# Mutating a minibinder against a Bacteroidota response regulator

The target, a response regulator receiver domain-containing protein from Bacteroidota: METQNQFKFFIVDDDVFCANVYEQYLTTLDYKDITTYSNGTDCLNNLHLNPDIIFLDHNMEDITGFEVLKKIKRYNPNIYVVMISGQENMKTAIDALKYGAFDYVIKGKDVCEKIGEVINKIIRVKEELAKSNPGIIKRLLSIF

The starting 64-residue minibinder: MVLFSLPIDENYTLEAVKTDDGVKFYLISDDDGEKYEIYASGFRFLIRQYSKETGKSVEIKFDD

The site combines a target helix carrying M90, A93, I94, L97 and K98 with neighboring loop and strand residues, including E88, F102, D103, Y104 and I106. The binder meets it with a sheet, a loop and a helix. Residues numbered above 64 always belong to the target, and the others mentioned to the binder.

Every structure and binding effect here is computed, not measured. Each trial is made from, and compared with, the current lead, initially the starting design.

## Trial 1: I8->R/L27->V/S41->T

Problem: Do these mutations weaken or strengthen predicted binding?

Solution: They weaken it greatly. On the binder's sheet, R8 gives up the packing I8 had against target I94, and the shorter V27 no longer reaches K98. In the helix, T41 adds contacts with K121 and F144, but the binder shifts and Y12 loses K98. Thinner cover over the target helix is a plausible cause.

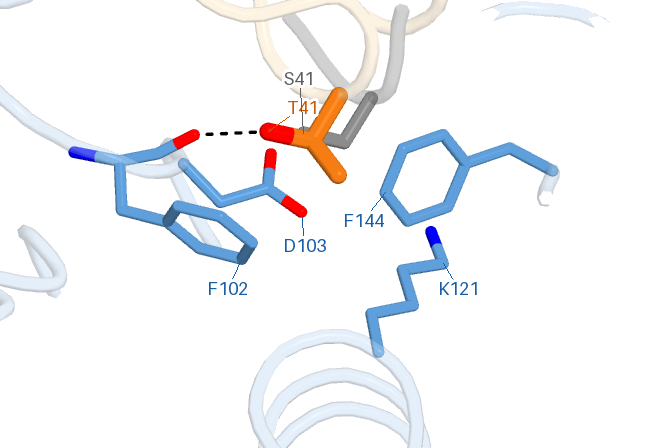
S41->T near target F102, D103, K121 and F144, with the old side chain gray, the new one orange and target residues blue. Dashes in these pictures mark polar contacts in a single prediction; the text goes by what most predictions agree on, which may be fewer bonds.

## Trial 2: I8->M/D9->G/Y39->M

Problem: Does this set reduce the binder's predicted affinity?

Solution: Yes, sharply. In the binder's loop, Y39 lies against the target aromatics Y80 and F102; M39 keeps F102 but trades Y80 for V125. M8 moves from I94 to M90, G9 stays peripheral, and the pose changes. A flexible methionine may anchor the loop less well than a ring.

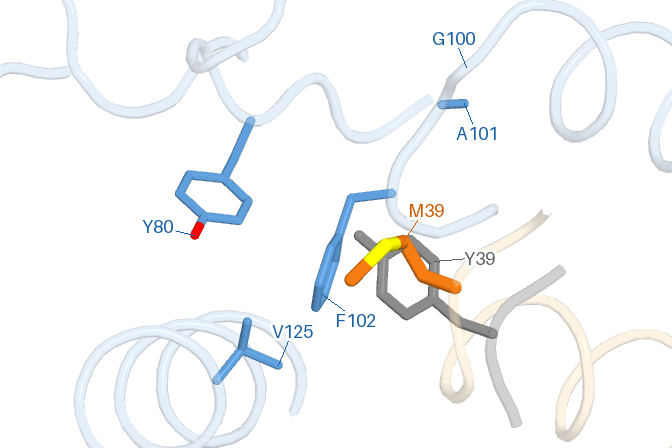
Y39->M near target Y80, F102 and V125.

## Trial 3: E10->A/Y36->N/I38->V/Q49->F

Problem: After these mutations, does modelled binding go down?

Solution: Yes, it goes down. The small N36 only grazes target K98, which Y36 rested against. F49 exchanges a hydrogen bond to the E88 backbone for packing along E88, N89 and M90. V38 retains L97, and position 10 remains uninvolved. The losses may outweigh the new packing.

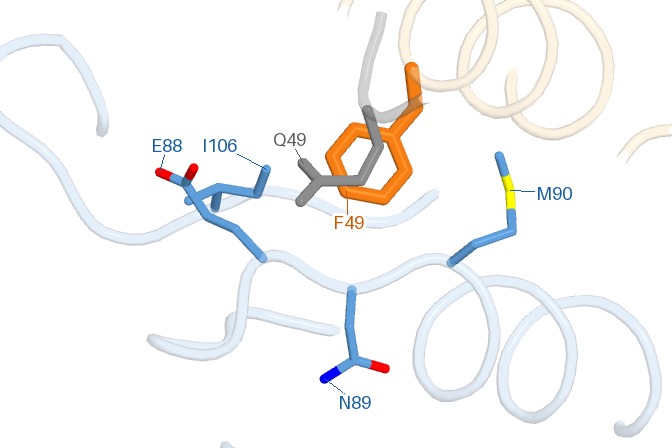
Q49->F near target E88, N89 and M90.

## Trial 4: I8->L/F45->M/E53->K

Problem: Is predicted binding preserved, improved or reduced?

Solution: It is roughly preserved. L8 covers target I94 as isoleucine did. M45 keeps A93 and Y104 and swaps I106 for L97, suggesting that methionine can fit this hydrophobic patch. K53 drops the hydrogen bond to the M90 backbone, with no evident net cost. The starting design remains the current lead.

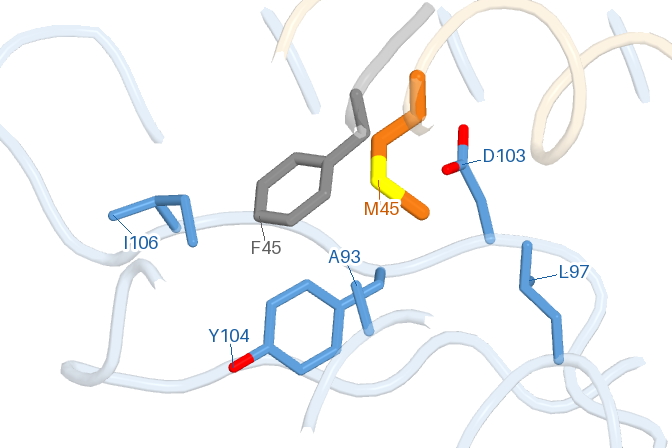
F45->M near target A93, L97, Y104 and I106.

## Trial 5: E10->Q/Y12->M/I38->W/L46->I

Problem: Tell me whether these mutations affect binding in the model.

Solution: They seem to: predicted binding weakens severely, and the binder cannot be placed reliably. In the current lead, Y12 hydrogen-bonds to target K98, I38 and L46 meet L97, and E10 is uninvolved. Methionine cannot replace that hydroxyl, while tryptophan's bulk or isoleucine's branching might disturb the fit around L97.

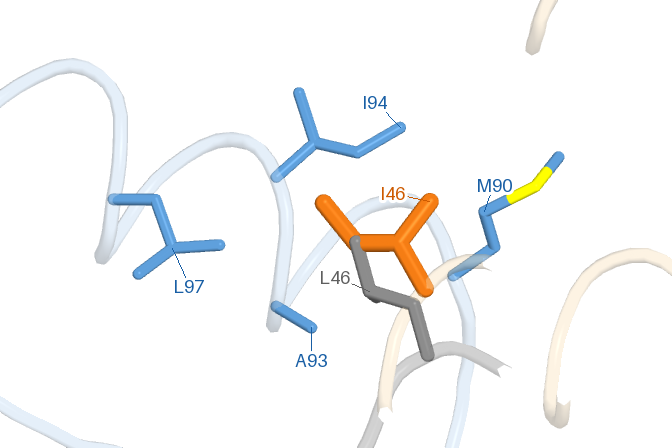
L46->I near target A93, I94 and L97.

## Trial 6: L27->I/S41->A/Q49->L

Problem: Is this combination expected to weaken or strengthen binding?

Solution: It strengthens predicted binding. I27 retains target I94 and K98 and also reaches L97. A41 sits against F102 and D103 without serine's hydrogen bond. L49 likewise gives up a hydrogen bond, and lies along E88, N89 and M90. Elsewhere, I8 picks up M90. Better nonpolar packing probably repays the lost bonds, though no single mutation can be credited. All three carry forward into the new current lead.

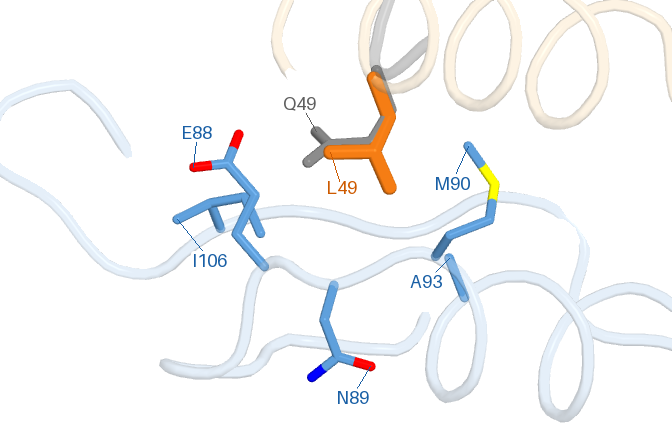
Q49->L near target E88, N89, M90 and A93.

## Trial 7: D9->V/A41->Q/G42->K

Problem: Do these mutations lower computed affinity?

Solution: Yes, drastically, leaving no dependable model of the complex. D9 is marginal to the interface, but A41 and G42 are tiny helix residues facing target F102 and D103. Long glutamine and lysine side chains may hold the binder's helix away from that surface.

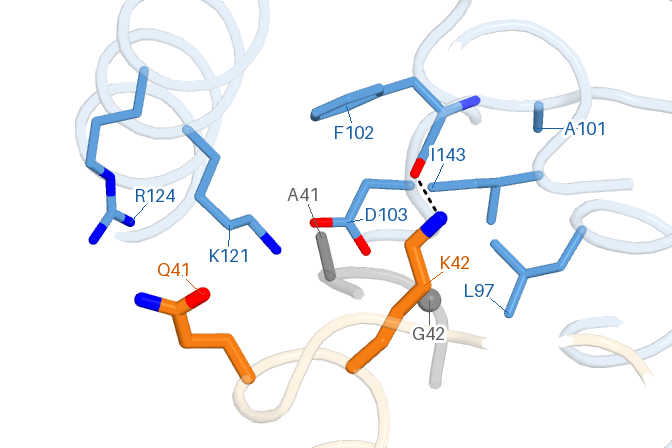
G42->K and A41->Q near target L97, F102, D103 and K121.

## Trial 8: K24->I/I38->L/Y39->N/A41->S

Problem: With these changes, does predicted binding fall?

Solution: Yes, a long way. N39 replaces aromatic packing on target Y80 and F102 with a hydrogen bond to the F102 backbone, and S41 bonds to D103 and K121. L38 still meets L97, and position 24 has no lasting contact. New hydrogen bonds compete with water and may not compensate for the missing ring.

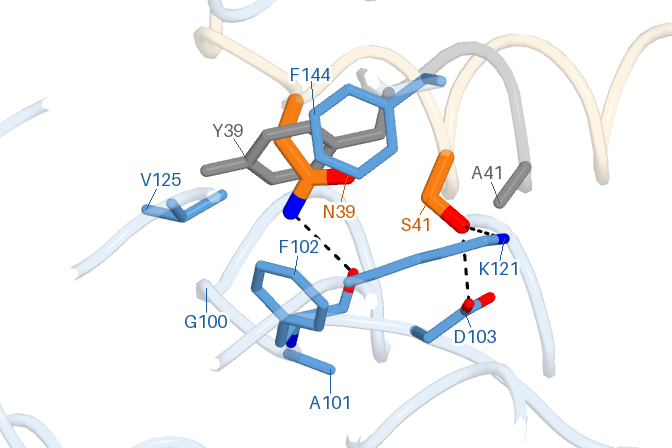
A41->S and Y39->N near target F102, D103 and K121.

## Trial 9: I8->Y/D9->N/Y12->N

Problem: Does the model show binding preserved, improved or reduced?

Solution: Greatly reduced. Yet Y8 still covers target M90 and I94, and N12 retains I94 and the hydrogen bond to K98, losing only the packing on that lysine. N9 gives up marginal contacts. These small differences do not explain so large a drop.

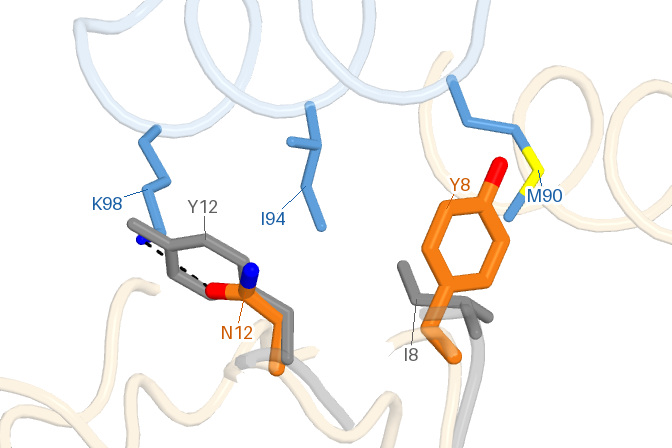
Y12->N and I8->Y near target M90, I94 and K98.

## Trial 10: A41->I/F45->L/L49->F/E53->Y

Problem: Tell me whether these helix mutations affect predicted binding.

Solution: They appear to weaken it greatly. L45 keeps only target Y104, whereas F45 also spans A93 and I106. F49 spreads onto A93 and Y104, I41 reaches K121, and Y53 loses the bond to M90. Extra bulk on either side seems a poor substitute for filling the patch from position 45.

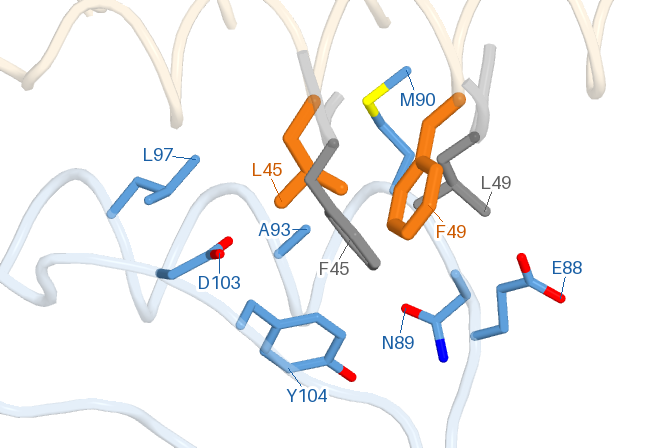
L49->F and F45->L near target M90, A93 and Y104.

## Trial 11: Y12->M/I38->Y/L46->F/K52->A

Problem: Do these mutations strengthen or weaken modelled binding?

Solution: They weaken it severely, and the binder's placement becomes uncertain. Methionine removes the hydroxyl that bonds to target K98, and alanine removes the charge that pairs with E88. Rings at 38 and 46 may also crowd L97, where aliphatic side chains fit in the current lead.

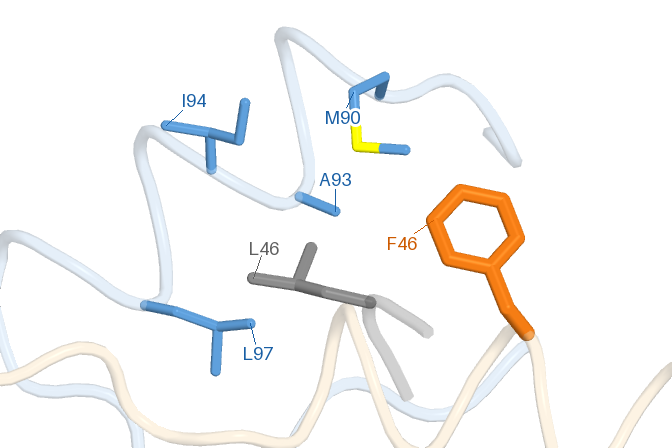
L46->F near target A93, I94 and L97, with the variant laid onto the earlier design's pose.

## Trial 12: I8->Q/Y36->R/Y50->F/E53->I

Problem: Does this set reduce expected affinity?

Solution: Yes, steeply, and no trustworthy binding mode emerges. Q8 puts a polar group where isoleucine covers target M90 and I94, and R36 could repel K98. Near M90, F50 alters a marginal contact and I53 cannot form glutamate's hydrogen bond. Their separate effects are unknown.

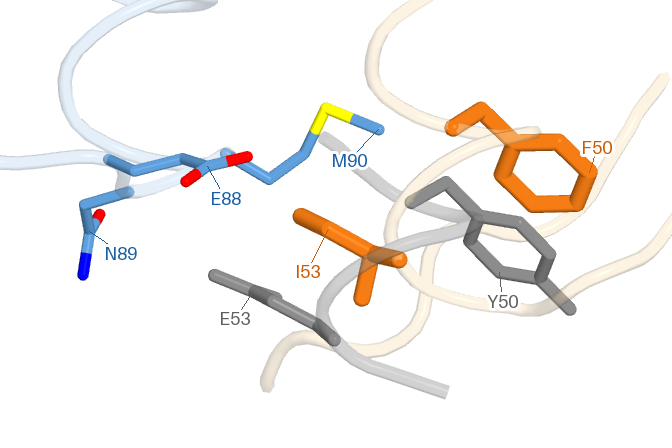
E53->I and Y50->F near target E88, N89 and M90.

## Trial 13: I8->L/Y12->D/S29->E/K61->D

Problem: After these mutations, is predicted binding going down?

Solution: No, it goes up. D12 still touches target I94 and replaces tyrosine's packing and hydrogen bond at K98 with a salt bridge. E29 forms another to the same lysine, where serine had no lasting contact. L8 keeps M90 and I94, D61 makes no steady contact, and I27 lets go of L97. Charge pairing around K98 is the likeliest explanation, though it is not tested alone. All four mutations enter the current lead.

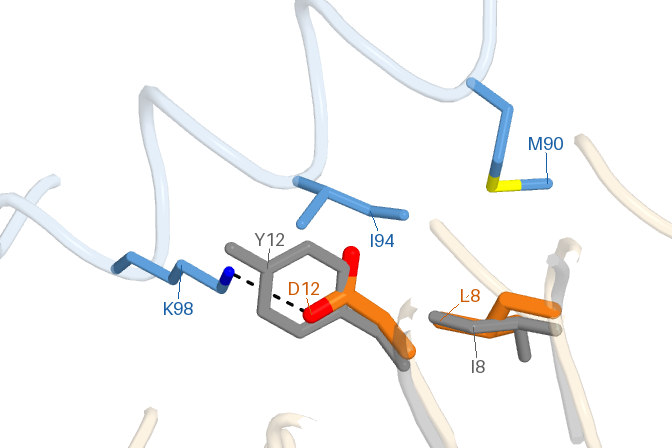
Y12->D and I8->L near target M90, I94 and K98.

## Trial 14: I27->F/E29->K/I38->E/F45->H

Problem: Is computed binding preserved, improved or reduced here?

Solution: Heavily reduced, with no reliable placement of the binder. K29 reverses a charge that pairs with target K98. E38 and H45 bring polar groups to the hydrophobic surfaces at L97 and Y104, and F27 adds bulk beside I94. Any of these could contribute.

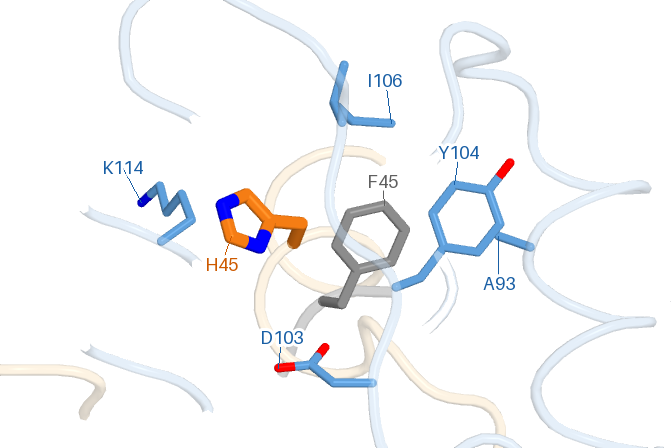
F45->H near target A93, Y104 and I106, with the variant laid onto the earlier design's pose.

## Trial 15: Y39->N/F45->W/E53->I

Problem: Tell me whether this trio affects modelled binding.

Solution: It seems to weaken it greatly. N39 loses target Y80 and only brushes F102. W45, despite its size, retains just Y104, and I53 exchanges its bond to M90 for packing. A41 leaves F102 and D103 for F144, suggesting that the helix no longer seats the same way.

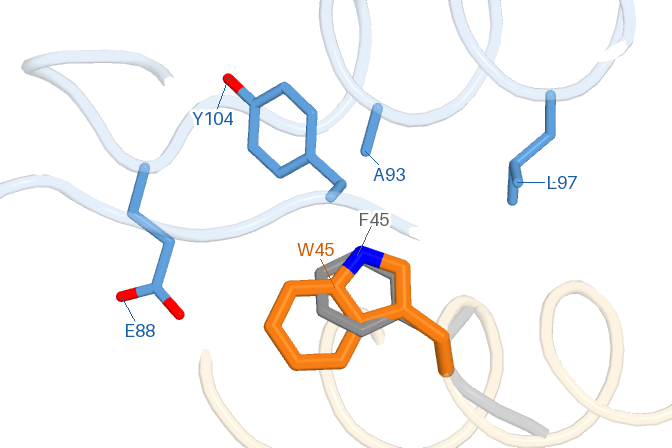
F45->W near target A93, L97 and Y104, with the old binder laid onto the new pose.

## Trial 16: I27->M/E29->K/Y36->F

Problem: Do these sheet mutations weaken or strengthen predicted binding?

Solution: They weaken it greatly. K29 loses the salt bridge to target K98, and M27 keeps only I94, although F36 still lies against the lysine. The binder moves, separating I38 from L97 and Y39 from Y80. Repulsion between the lysines may help displace it.

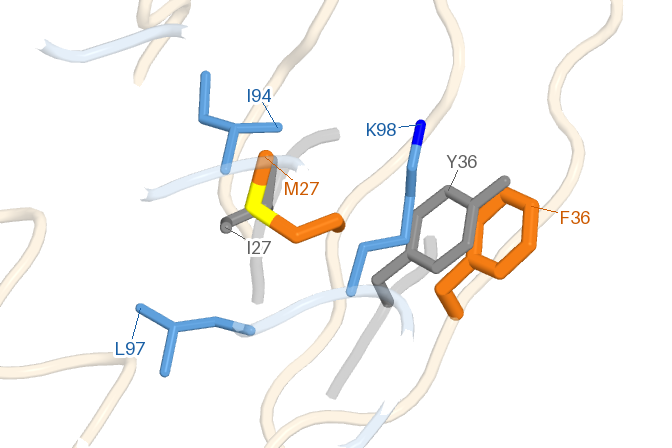
I27->M and Y36->F near target I94, L97 and K98.

## Trial 17: A41->Y/F45->L/Y50->A

Problem: Do these mutations reduce affinity in the model?

Solution: Yes, by a wide margin. Y41 leaves target D103 and extends to K121 and V125, while L45 again holds only Y104 and position 50 remains marginal. Farther along the helix, L49 loses N89 and E53 its bond to M90. As in trial 10, a larger residue at 41 and a smaller one at 45 seem to spoil the fit.

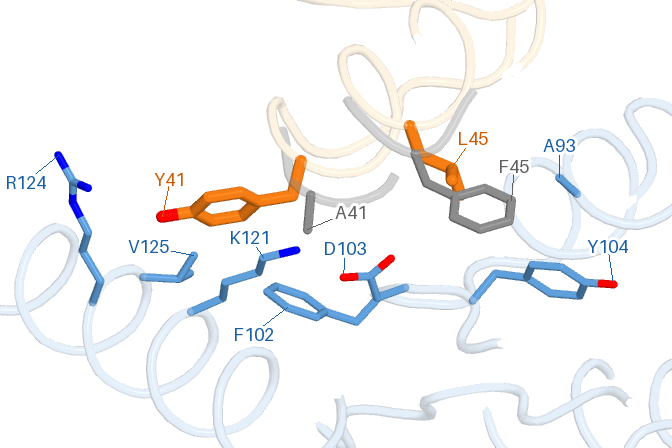
A41->Y and F45->L near target F102, D103, Y104 and K121.

## Trial 18: I27->L/L49->S/Y50->H/E53->S

Problem: Following these mutations, does predicted binding decline?

Solution: Yes, severely, and the model settles on no credible arrangement. S49 is probably too small and polar to replace leucine along target E88, N89 and M90. H50 and S53 further alter the surroundings of M90, while L27 undoes an earlier mutation beside I94.

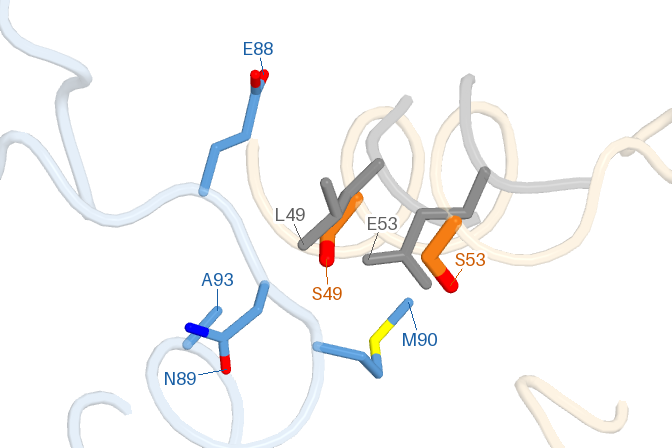
L49->S and E53->S near target E88, N89 and M90, with the variant laid onto the earlier design's pose.

## The resulting design

The best design overall comes from trial 13 and carries I8->L/Y12->D/L27->I/S29->E/S41->A/Q49->L/K61->D. Its modelled interface is confident, and it is predicted to bind better than the starting design.

Its sequence: MVLFSLPLDENDTLEAVKTDDGVKFYIIEDDDGEKYEIYAAGFRFLIRLYSKETGKSVEIDFDD

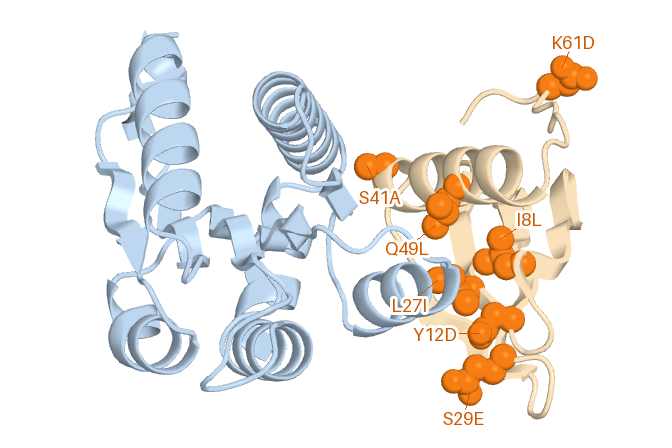
The whole final complex, with the target pale blue, the binder pale orange and side chains that differ from the start as orange spheres.

## What this target wants from a binder

The predictions favor aliphatic cover over the target's hydrophobic helix: L8 and I27 at I94, I38 and L46 at L97, and L49 at M90. Around target K98 they favor acidic side chains at 12 and 29, with Y36 alongside, while K52 pairs with E88.

They also favor aromatic Y39 against target Y80 and F102, small residues at 41 and 42, and F45 across A93, Y104 and I106, with methionine a possible alternative. The hydrogen bond from E53 appears dispensable.

Predicted binding suffers in designs with positive charge at 29 or 36, bulk at 38 or 41, no ring at 39, or leucine, histidine or tryptophan at 45. Because these mutations always come in groups, such preferences remain inferences.